# A nanobody on the helical face of Mini-ribonuclease 3

The surface this nanobody covers on Mini-ribonuclease 3, from Bacillota, is made of helices and neighbouring loops. It combines exposed hydrophobic side chains with charged and polar ones.

Target sequence: MDNQSLEPRGIKPEESPSLVLAYIGDAVYELAVREYLVQRGMVKVNQLHRTAVKYVRAGAQAKALFSLEDKLSEEEMAVVRRGRNAKSGTPPKGACVLEYRHATALEALIGYLYFKERHERVREIISMAVNEISRQ

Starting nanobody: QVQLQESGGGLVQAGGSLRLSCAASGTIYRIYSSGWYRQAPGKEREFVATIFDDGDTNYADSVKGRFTISRDNAKNTVYLQMNSLKPEDTAVYYCAVLARSGGVNLYWGQGTQVTVSS

Here is the predicted structure of the unmutated complex.
């Protein structure tokens, strides 16, 4: 009897819309950020939420993406370029489309790797992003 | 530090054309994307067009087919060619550049007024 898999069936990440990949990547990235902050001893939920915003906001994600570019494979860069060019929804109030598009690209890359079940690579990418943002 | 200076605005009759320029100066190691935004009186700032470092472009639906964004990498200058102008294009136009100048930051120009008379 097989264990039930949470793995999406019939998903071909290469053929998935970039915004769908980014939708999943957003959740994966935010979970990792919250785990990082809890591991650093942050226990007040309101403080945790406010601190997490520093990592998940579009400007931070754009900076993180640019710090990663020379460490991405050609396959990964193709996902990034497709995600950057996807028609996106309305950016958050006050957000710049330039930053928002690059943030979406990072999330699409994370979602792509997640669906490919490249979990070590997902952790590596997110760790590098978090480290870049923390050095500010 | 990066400074952006817009130019090329002015008064034009409906149906006319203008070309905006945005020159970037200062220490610039890399430009990742450049864009144009506009703000009409009493309205929120809105996206007009962007060009990425690989040459891909994106436009707001309201300007598609009439406006063209381009750039000259040797001059660190981005342009907006505005054709078939309408009174509703009247706004202050702002240049925005996402660039590395040490860290990566979003830089804004001070704006240039475009007025389209009917």
């Amino acid at each position: 009897m097989d264990n039930q898999s949470l793995e999406p069936r019939g998903i071909k990440p290469e053929e998935s819309p970039s915004l769908v990949l980014a939708y999943i990547g957003d959740a994966v990235y935010e979970l990792a950020v919250r785990e990082y902050l809890v591991q650093r001893g942050m226990v007040k939920v309101n403080q945790l939420h406010r601190t997490a915003v520093k990592y998940v906001r579009a400007g931070a994600q754009a900076k993180a993406l640019f710090s990663l570019e020379d460490k991405l494979s050609e396959e990964e860069m193709a996902v990034v370029r497709r995600g950057r060019n996807a028609k996106s929804g309305t950016p958050p109030k006050g957000a710049c489309v330039l930053e928002y598009r690059h943030a979406t690209a990072l999330e699409a890359l994370i979602g792509y790797l997640y669906f490919k079940e490249r979990h070590e690579r997902v952790r590596e990418i997110i760790s590098m992003a978090v480290n870049e943002i923390s050095r500010q | 530090q990066v400074q952006l200076q817009e130019s090329g605005g002015g008064l034009v009759q409906a149906g006319g054309s203008l070309r905006l320029s945005c020159a970037a100066s200062g220490t610039i190691y890399r430009i990742y994307s450049s864009g144009w935004y506009r703000q009409a009186p009493g309205k929120e700032r809105e996206f007009v067009a962007t060009i990425f470092d690989d040459g891909d472009t994106n436009y707001a639906d309201s300007v598609k087919g009439r406006f063209t964004i381009s750039r000259d990498n040797a001059k660190n200058t981005v342009y907006l060619q505005m054709n078939s102008l309408k009174p509703e294009d009247t706004a202050v136009y702002y240049c925005a550049v996402l660039a590395r100048s040490g860290g990566v930051n979003l830089y804004w120009g001070q704006g240039t007024q475009v007025t389209v008379s009917s």

Residues are numbered sequentially along each chain, not by an antibody scheme. All structures and outcomes here come from computation, not experiment.

At the start, the binder's CDR1, CDR3 and framework cover target Phe66, Cys96, Val97 and Leu98, while CDR2 meets target Arg84, Asn85 and Arg101. Each design swaps binder residues in the baseline, the best sequence so far.

## CDR1 and CDR2 at the hydrophobic patch

Design 1. Binder Tyr32 in CDR1 rests on target Phe66, and Thr50 in CDR2 grazes target Leu98. Do Tyr32Leu and Thr50Val together damage the interface?

Result: No, they likely benefit binding, and both enter the baseline. Leu32 keeps the Phe66 contact, and Val50 packs against target Val97 and Leu98, although binder Asp53 loses its salt bridge to target Arg84. Replacing polar groups may suit this greasy patch, but neither swap can be credited alone.

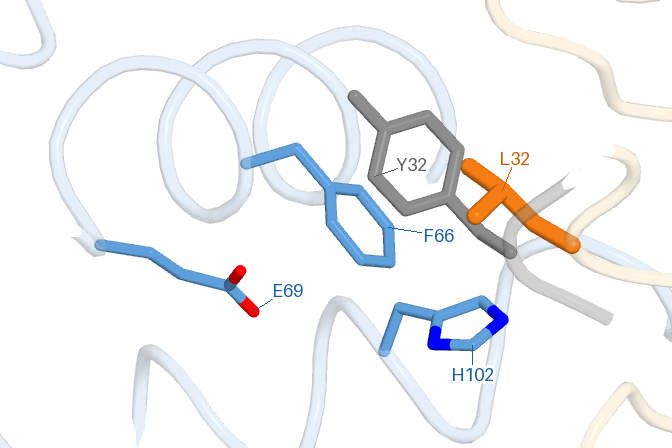
Tyr32Leu near target Phe66, Glu69 and His102, with the old side chain gray, the new one orange and target residues blue. Each close-up shows one of several predicted models, with close polar atoms joined by dashes; the text goes by what most predictions agree on, which may be fewer bonds.

Design 2. Binder Ser33 in CDR1 touches target Leu98 and hydrogen-bonds to its backbone. Is the Ser33Ala variant a stronger binder than the baseline, or a weaker one?

Result: A stronger binder, by prediction, so Ala33 stays. It gives up the hydrogen bond but still touches Leu98. Binder Phe52 now reaches target His102, and Asp53 and Asp54 form salt bridges with target Arg84. Removing the hydroxyl may let the neighbouring loop settle better.

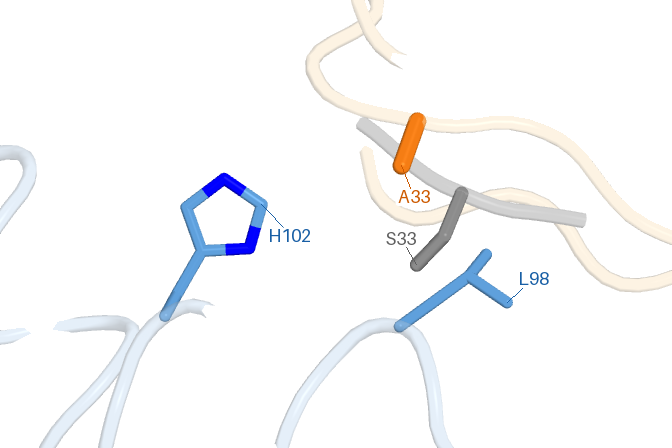
Ser33Ala beside target Leu98 and His102.

## CDR2 and the neighbouring strands

Design 3. Binder Phe52 in CDR2 lies against target Arg84, Arg101 and His102. Would you expect Phe52Asp to help engage the target?

Result: No, it should hinder engagement, and Phe52 stays. Asp52 forms salt bridges with both arginines but loses His102. The charge pairs probably cannot repay the loss of a broad ring, since exposed charges are already well served by water.

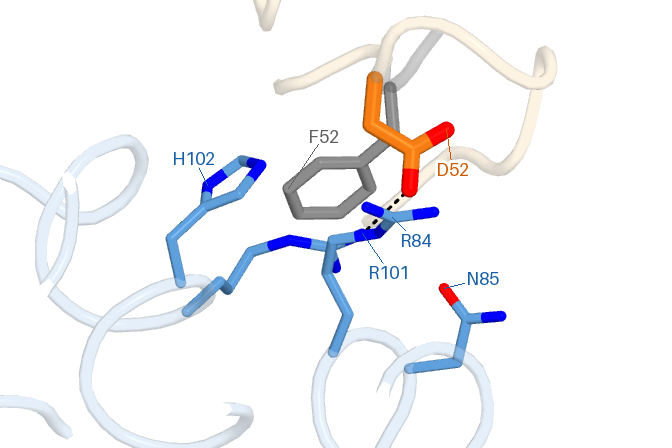
Phe52Asp among target Arg84, Asn85, Arg101 and His102.

Design 4. Binder Ser34 in CDR1 brushes target Leu98, Val50 packs against it, and Ala99 in CDR3 has no consistent target contact. Do Ser34Met, Val50Thr and Ala99Val improve or worsen binding?

Result: They greatly worsen predicted binding and are dropped. No reliable complex emerges, so there are no new contacts to inspect. Added bulk or the return of a hydroxyl at position 50 could be responsible.

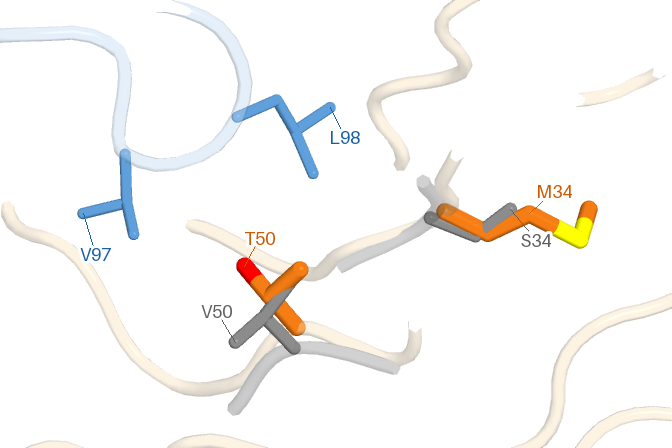
Val50Thr and Ser34Met near target Val97 and Leu98.

Design 5. Binder Gly35, at the end of CDR1, only just reaches target Leu98. Does Gly35Ile damage the interface?

Result: Yes, binding likely suffers severely, and the baseline stands. The model cannot place this variant with confidence. Glycine may leave room that the target's leucine needs, and a branched side chain would fill it.

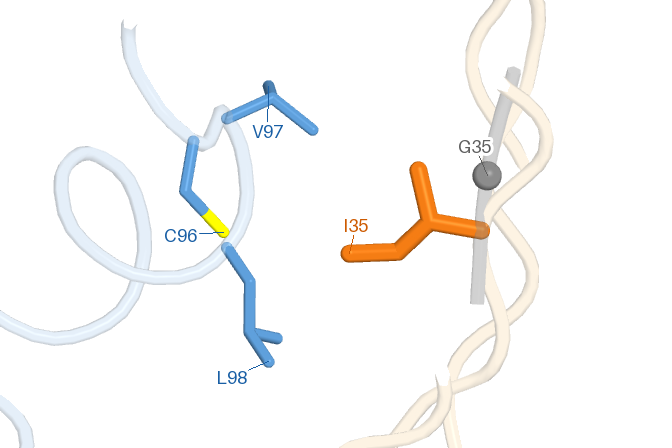
Gly35Ile near target Cys96, Val97 and Leu98.

Design 6. Phe52Tyr adds a hydroxyl to the binder ring that meets target Arg84, Arg101 and His102. Does that make a stronger binder or a weaker one?

Result: A much weaker one, as predicted, and it is set aside. No dependable binding arrangement is found. The ring's tip may lack room or a partner for a hydroxyl, though no contacts are available to confirm this.

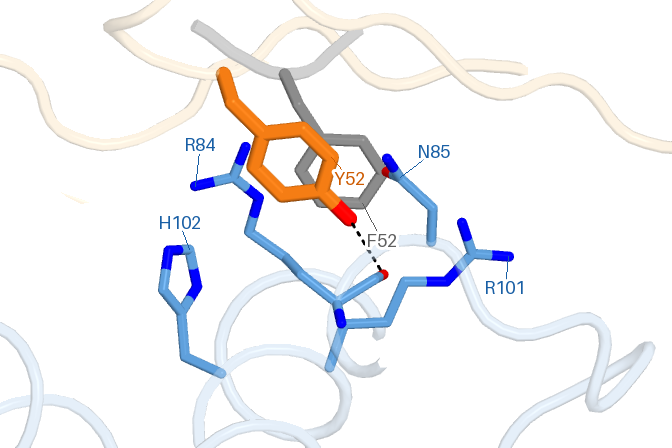
Phe52Tyr among target Arg84, Asn85, Arg101 and His102.

## The contacts around target Phe66, Arg84 and Leu98

Design 7. Binder Leu32 sits against target Phe66. Would you expect Leu32Met to help engagement?

Result: No, predicted engagement seems unaffected, so Leu32 remains. Met32 makes the same contact, suggesting that either flexible hydrophobic side chain can cover this ring.

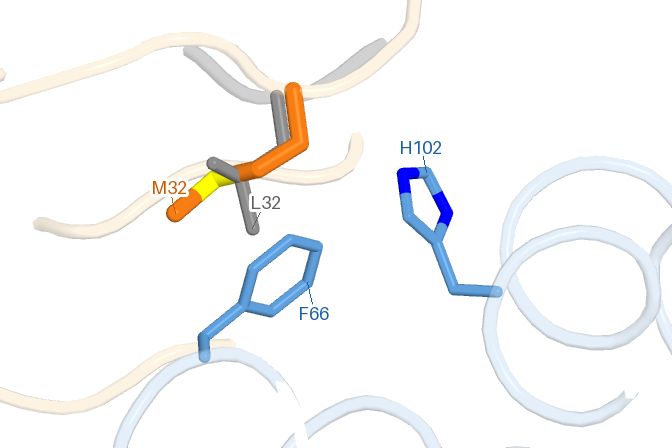
Leu32Met beside target Phe66 and His102.

Design 8. Binder Val50 contacts target Leu98, which binder Val97 in CDR3 scarcely touches. Binder Asp54 in CDR2 pairs with target Arg84 and hydrogen-bonds to Asn85. Do Val50Tyr, Asp54Arg and Val97Met improve or worsen binding?

Result: They worsen it sharply in the prediction, which yields no trustworthy complex, and none is kept. Arg54 would face another positive charge, and the other swaps could crowd target Leu98. Their effects cannot be separated.

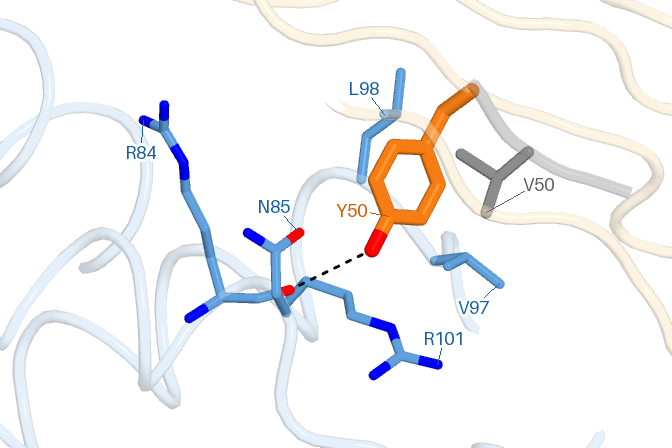
Val50Tyr with target Arg84, Asn85, Val97, Leu98 and Arg101.

Design 9. Binder Ala33 packs against target Leu98, while Asp54 holds target Arg84 and Asn85. Do Ala33Gly and Asp54Met damage the interface?

Result: Yes, binding likely suffers badly, and the baseline is unchanged. Gly33 hardly reaches Leu98, and Met54 only skims target Arg81 and Arg84, without the salt bridge or hydrogen bond. Binder Phe52 gains contact with target Leu98 as Leu106 loses it. Lost packing, lost polar bonds or both may explain the decline.

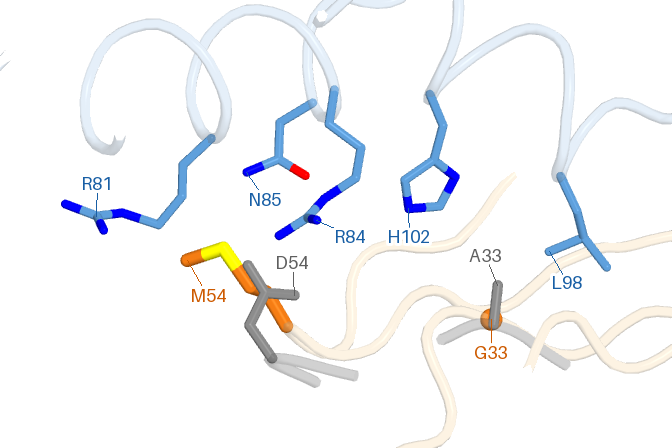
Asp54Met and Ala33Gly with target Arg81, Arg84, Asn85, Leu98 and His102.

Design 10. The binder's own Leu98, in CDR3, nestles against target Leu98 and His102. Is the Leu98Tyr variant a stronger binder or a weaker one?

Result: A far weaker one is predicted, so the leucine stays. The variant finds no convincing position on the target. A long, rigid ring with a polar tip may not fit where leucine does.

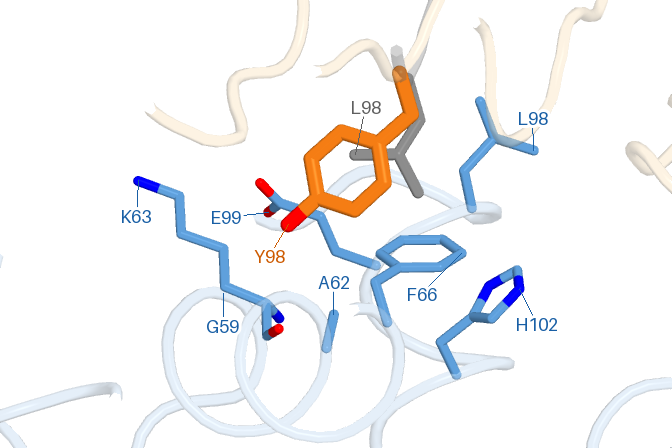
Binder Leu98Tyr amid target Lys63, Phe66, Leu98, Glu99 and His102.

Design 11. Binder Phe52 spans target Arg84, Arg101 and His102. Would you expect Phe52Val to help engagement?

Result: No, it should hinder engagement greatly, and it is discarded. The modelled complex becomes unreliable. Valine offers neither the ring's reach nor aspartate's compensating charge, and with the tyrosine result this suggests a site closely fitted to phenylalanine.

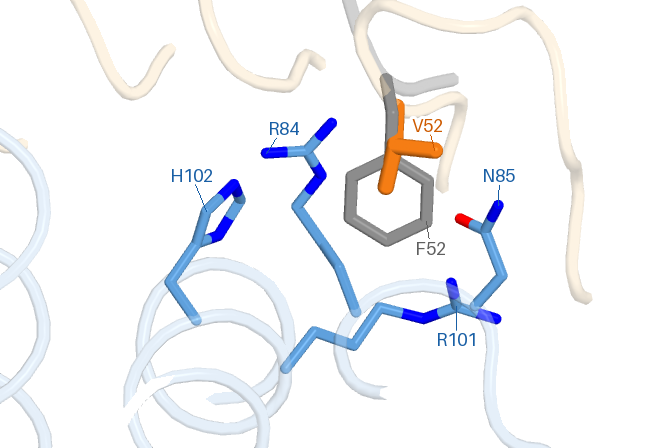
Phe52Val among target Arg84, Asn85, Arg101 and His102.

Design 12. Binder Gly35 lies at the fringe of target Leu98. Does Gly35Asp improve or worsen binding?

Result: It worsens predicted binding drastically, leaving no credible complex, and Gly35 is retained. Aspartate would put a charge beside hydrophobic residues, but isoleucine also fares poorly, so lack of space is the simpler inference.

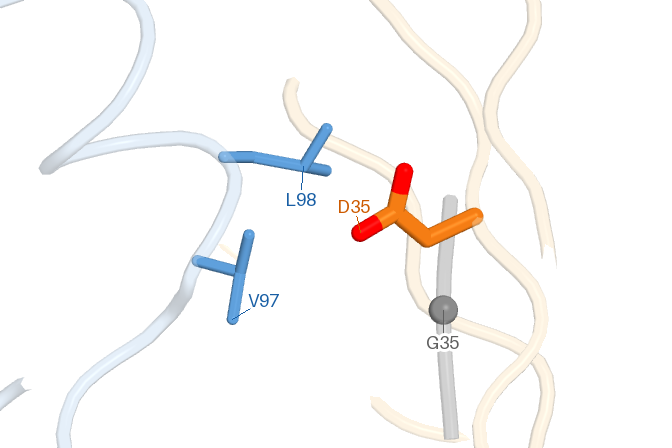
Gly35Asp near target Val97 and Leu98.

## CDR3 beside target Lys63

Design 13. Binder Gly103 in CDR3 makes no lasting contact with the target. Does Gly103Asp damage the interface?

Result: No, it likely benefits binding, and Asp103 joins the baseline. It packs against target Lys63 and forms a salt bridge with it, while also coming near the like-charged target Glu132. The attraction apparently outweighs the repulsion. Unlike Phe52Asp, this swap adds a charge pair without giving up an existing contact.

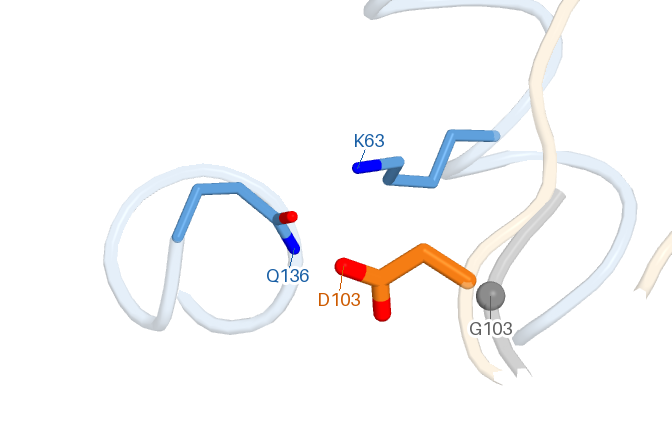
Gly103Asp with target Lys63 and Gln136.

Design 14. Next door, binder Val104 touches target Lys63 and Phe66. Is the Val104Ile variant a stronger binder or a weaker one?

Result: A weaker one, according to the prediction, so Val104 stays. Ile104 keeps Phe66 but loses Lys63. The extra carbon may shift the side chain out of a snug fit between them.

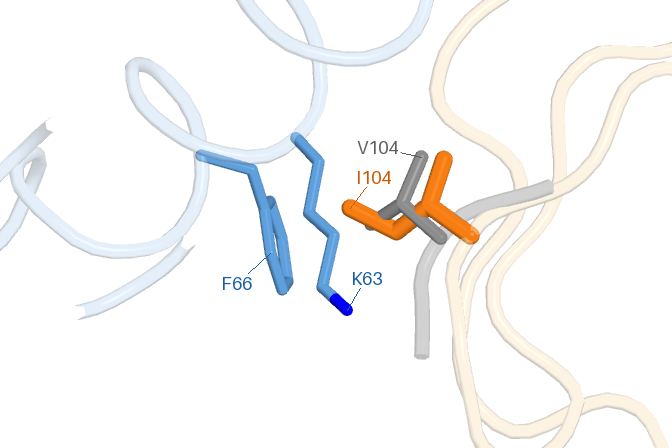
Val104Ile beside target Lys63 and Phe66.

Design 15. Val104Ala shortens the same binder side chain against target Lys63 and Phe66. Would you expect it to help engagement?

Result: No, it should hinder engagement severely, and it is not kept. No firm arrangement of the pair is predicted. Alanine probably leaves a gap, so valine appears to be the best size of those tried.

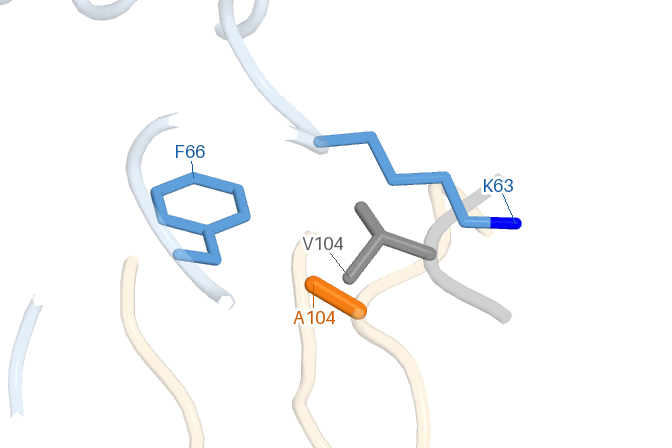
Val104Ala beside target Lys63 and Phe66.

## The polar edge at target Arg84 and Asn85

Design 16. Binder Tyr29 in CDR1 has no stable target contact. In CDR2, Asp53 forms a salt bridge with target Arg84, and Asp56 leans on target Asn85. Do Tyr29Ser, Asp53Glu and Asp56Asn improve or worsen binding?

Result: They improve predicted binding, and all three are carried forward. Neither Ser29 nor Glu53 makes steady contact, while Asn56 stays against Asn85. The hydrogen bond from binder Asp54 to Asn85, seen in some earlier models, reappears. These contacts do not clearly explain the gain, and no single swap can claim it.

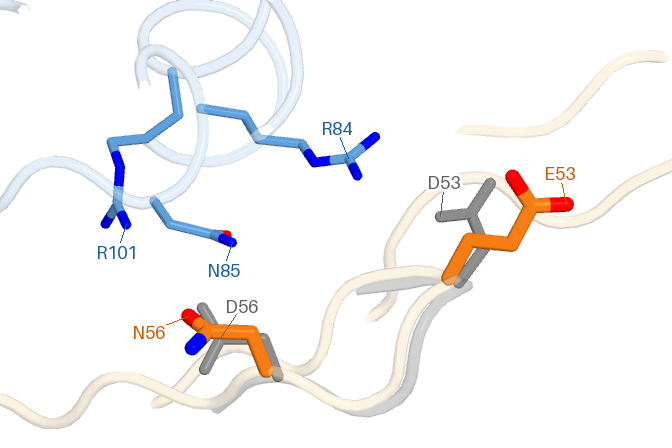
Asp56Asn and Asp53Glu near target Arg84, Asn85 and Arg101.

Design 17. Binder Gly35 just brushes target Leu98, and Asp54 bonds with target Arg84 and Asn85. Do Gly35Leu and Asp54Tyr damage the interface?

Result: Yes, binding likely suffers heavily, and both are dropped. The model gives no assured placement. Leucine may crowd position 35, as other side chains appear to, and tyrosine cannot form the salt bridge. Either could account for the loss.

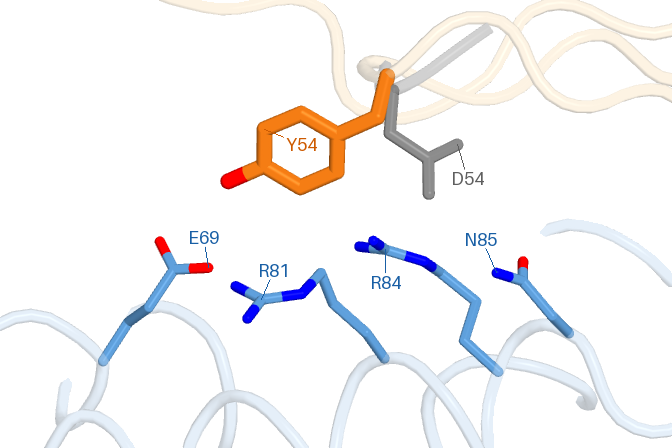
Asp54Tyr, laid onto the earlier design's pose, with target Glu69, Arg81, Arg84 and Asn85.

## The whole interface

The best overall is design 16, carrying Tyr29Ser, Tyr32Leu, Ser33Ala, Thr50Val, Asp53Glu, Asp56Asn and Gly103Asp. It is predicted to bind far better than the starting nanobody, and its interface is modelled with confidence.

Final nanobody: QVQLQESGGGLVQAGGSLRLSCAASGTISRILASGWYRQAPGKEREFVAVIFEDGNTNYADSVKGRFTISRDNAKNTVYLQMNSLKPEDTAVYYCAVLARSGDVNLYWGQGTQVTVSS

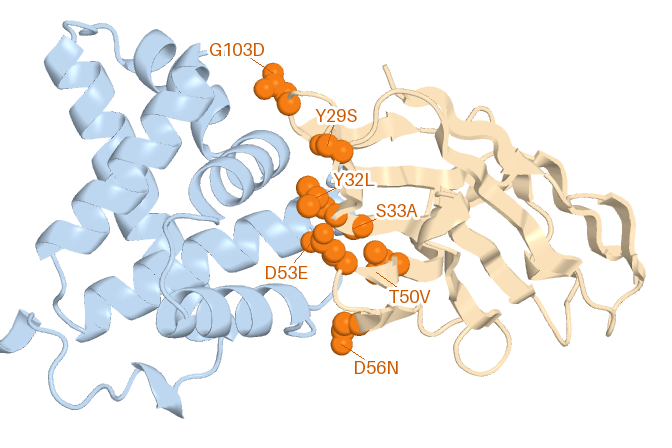
The final complex, with the target pale blue, the binder pale orange and side chains that differ from the start as orange spheres.

The predictions favor a closely fitted hydrophobic centre. Target Leu98 is surrounded by binder Ala33, Val50, Ala96, Leu98 and Leu106, with Gly35 apparently best left without a side chain. Target Phe66 suits leucine or methionine at binder position 32 and valine at 104. Phenylalanine is preferred at binder position 52, across target Arg84, Arg101 and His102. Framework Tyr37 and Phe47 cover target Cys96 and Val97, though neither is varied here.

Around that centre, the predictions favor complementary charges: binder Asp103 against target Lys63, and Asp54 against target Arg84 and Asn85. The case for Asp54 is less direct, because it is only ever replaced alongside other swaps. Binder Arg30 also pairs with target Glu69, but its contribution is untested.

The predictions argue against adding a side chain at binder position 35, putting tyrosine at 52 or 98, resizing Val104, or trading the Phe52 ring for a smaller group, even one that forms salt bridges.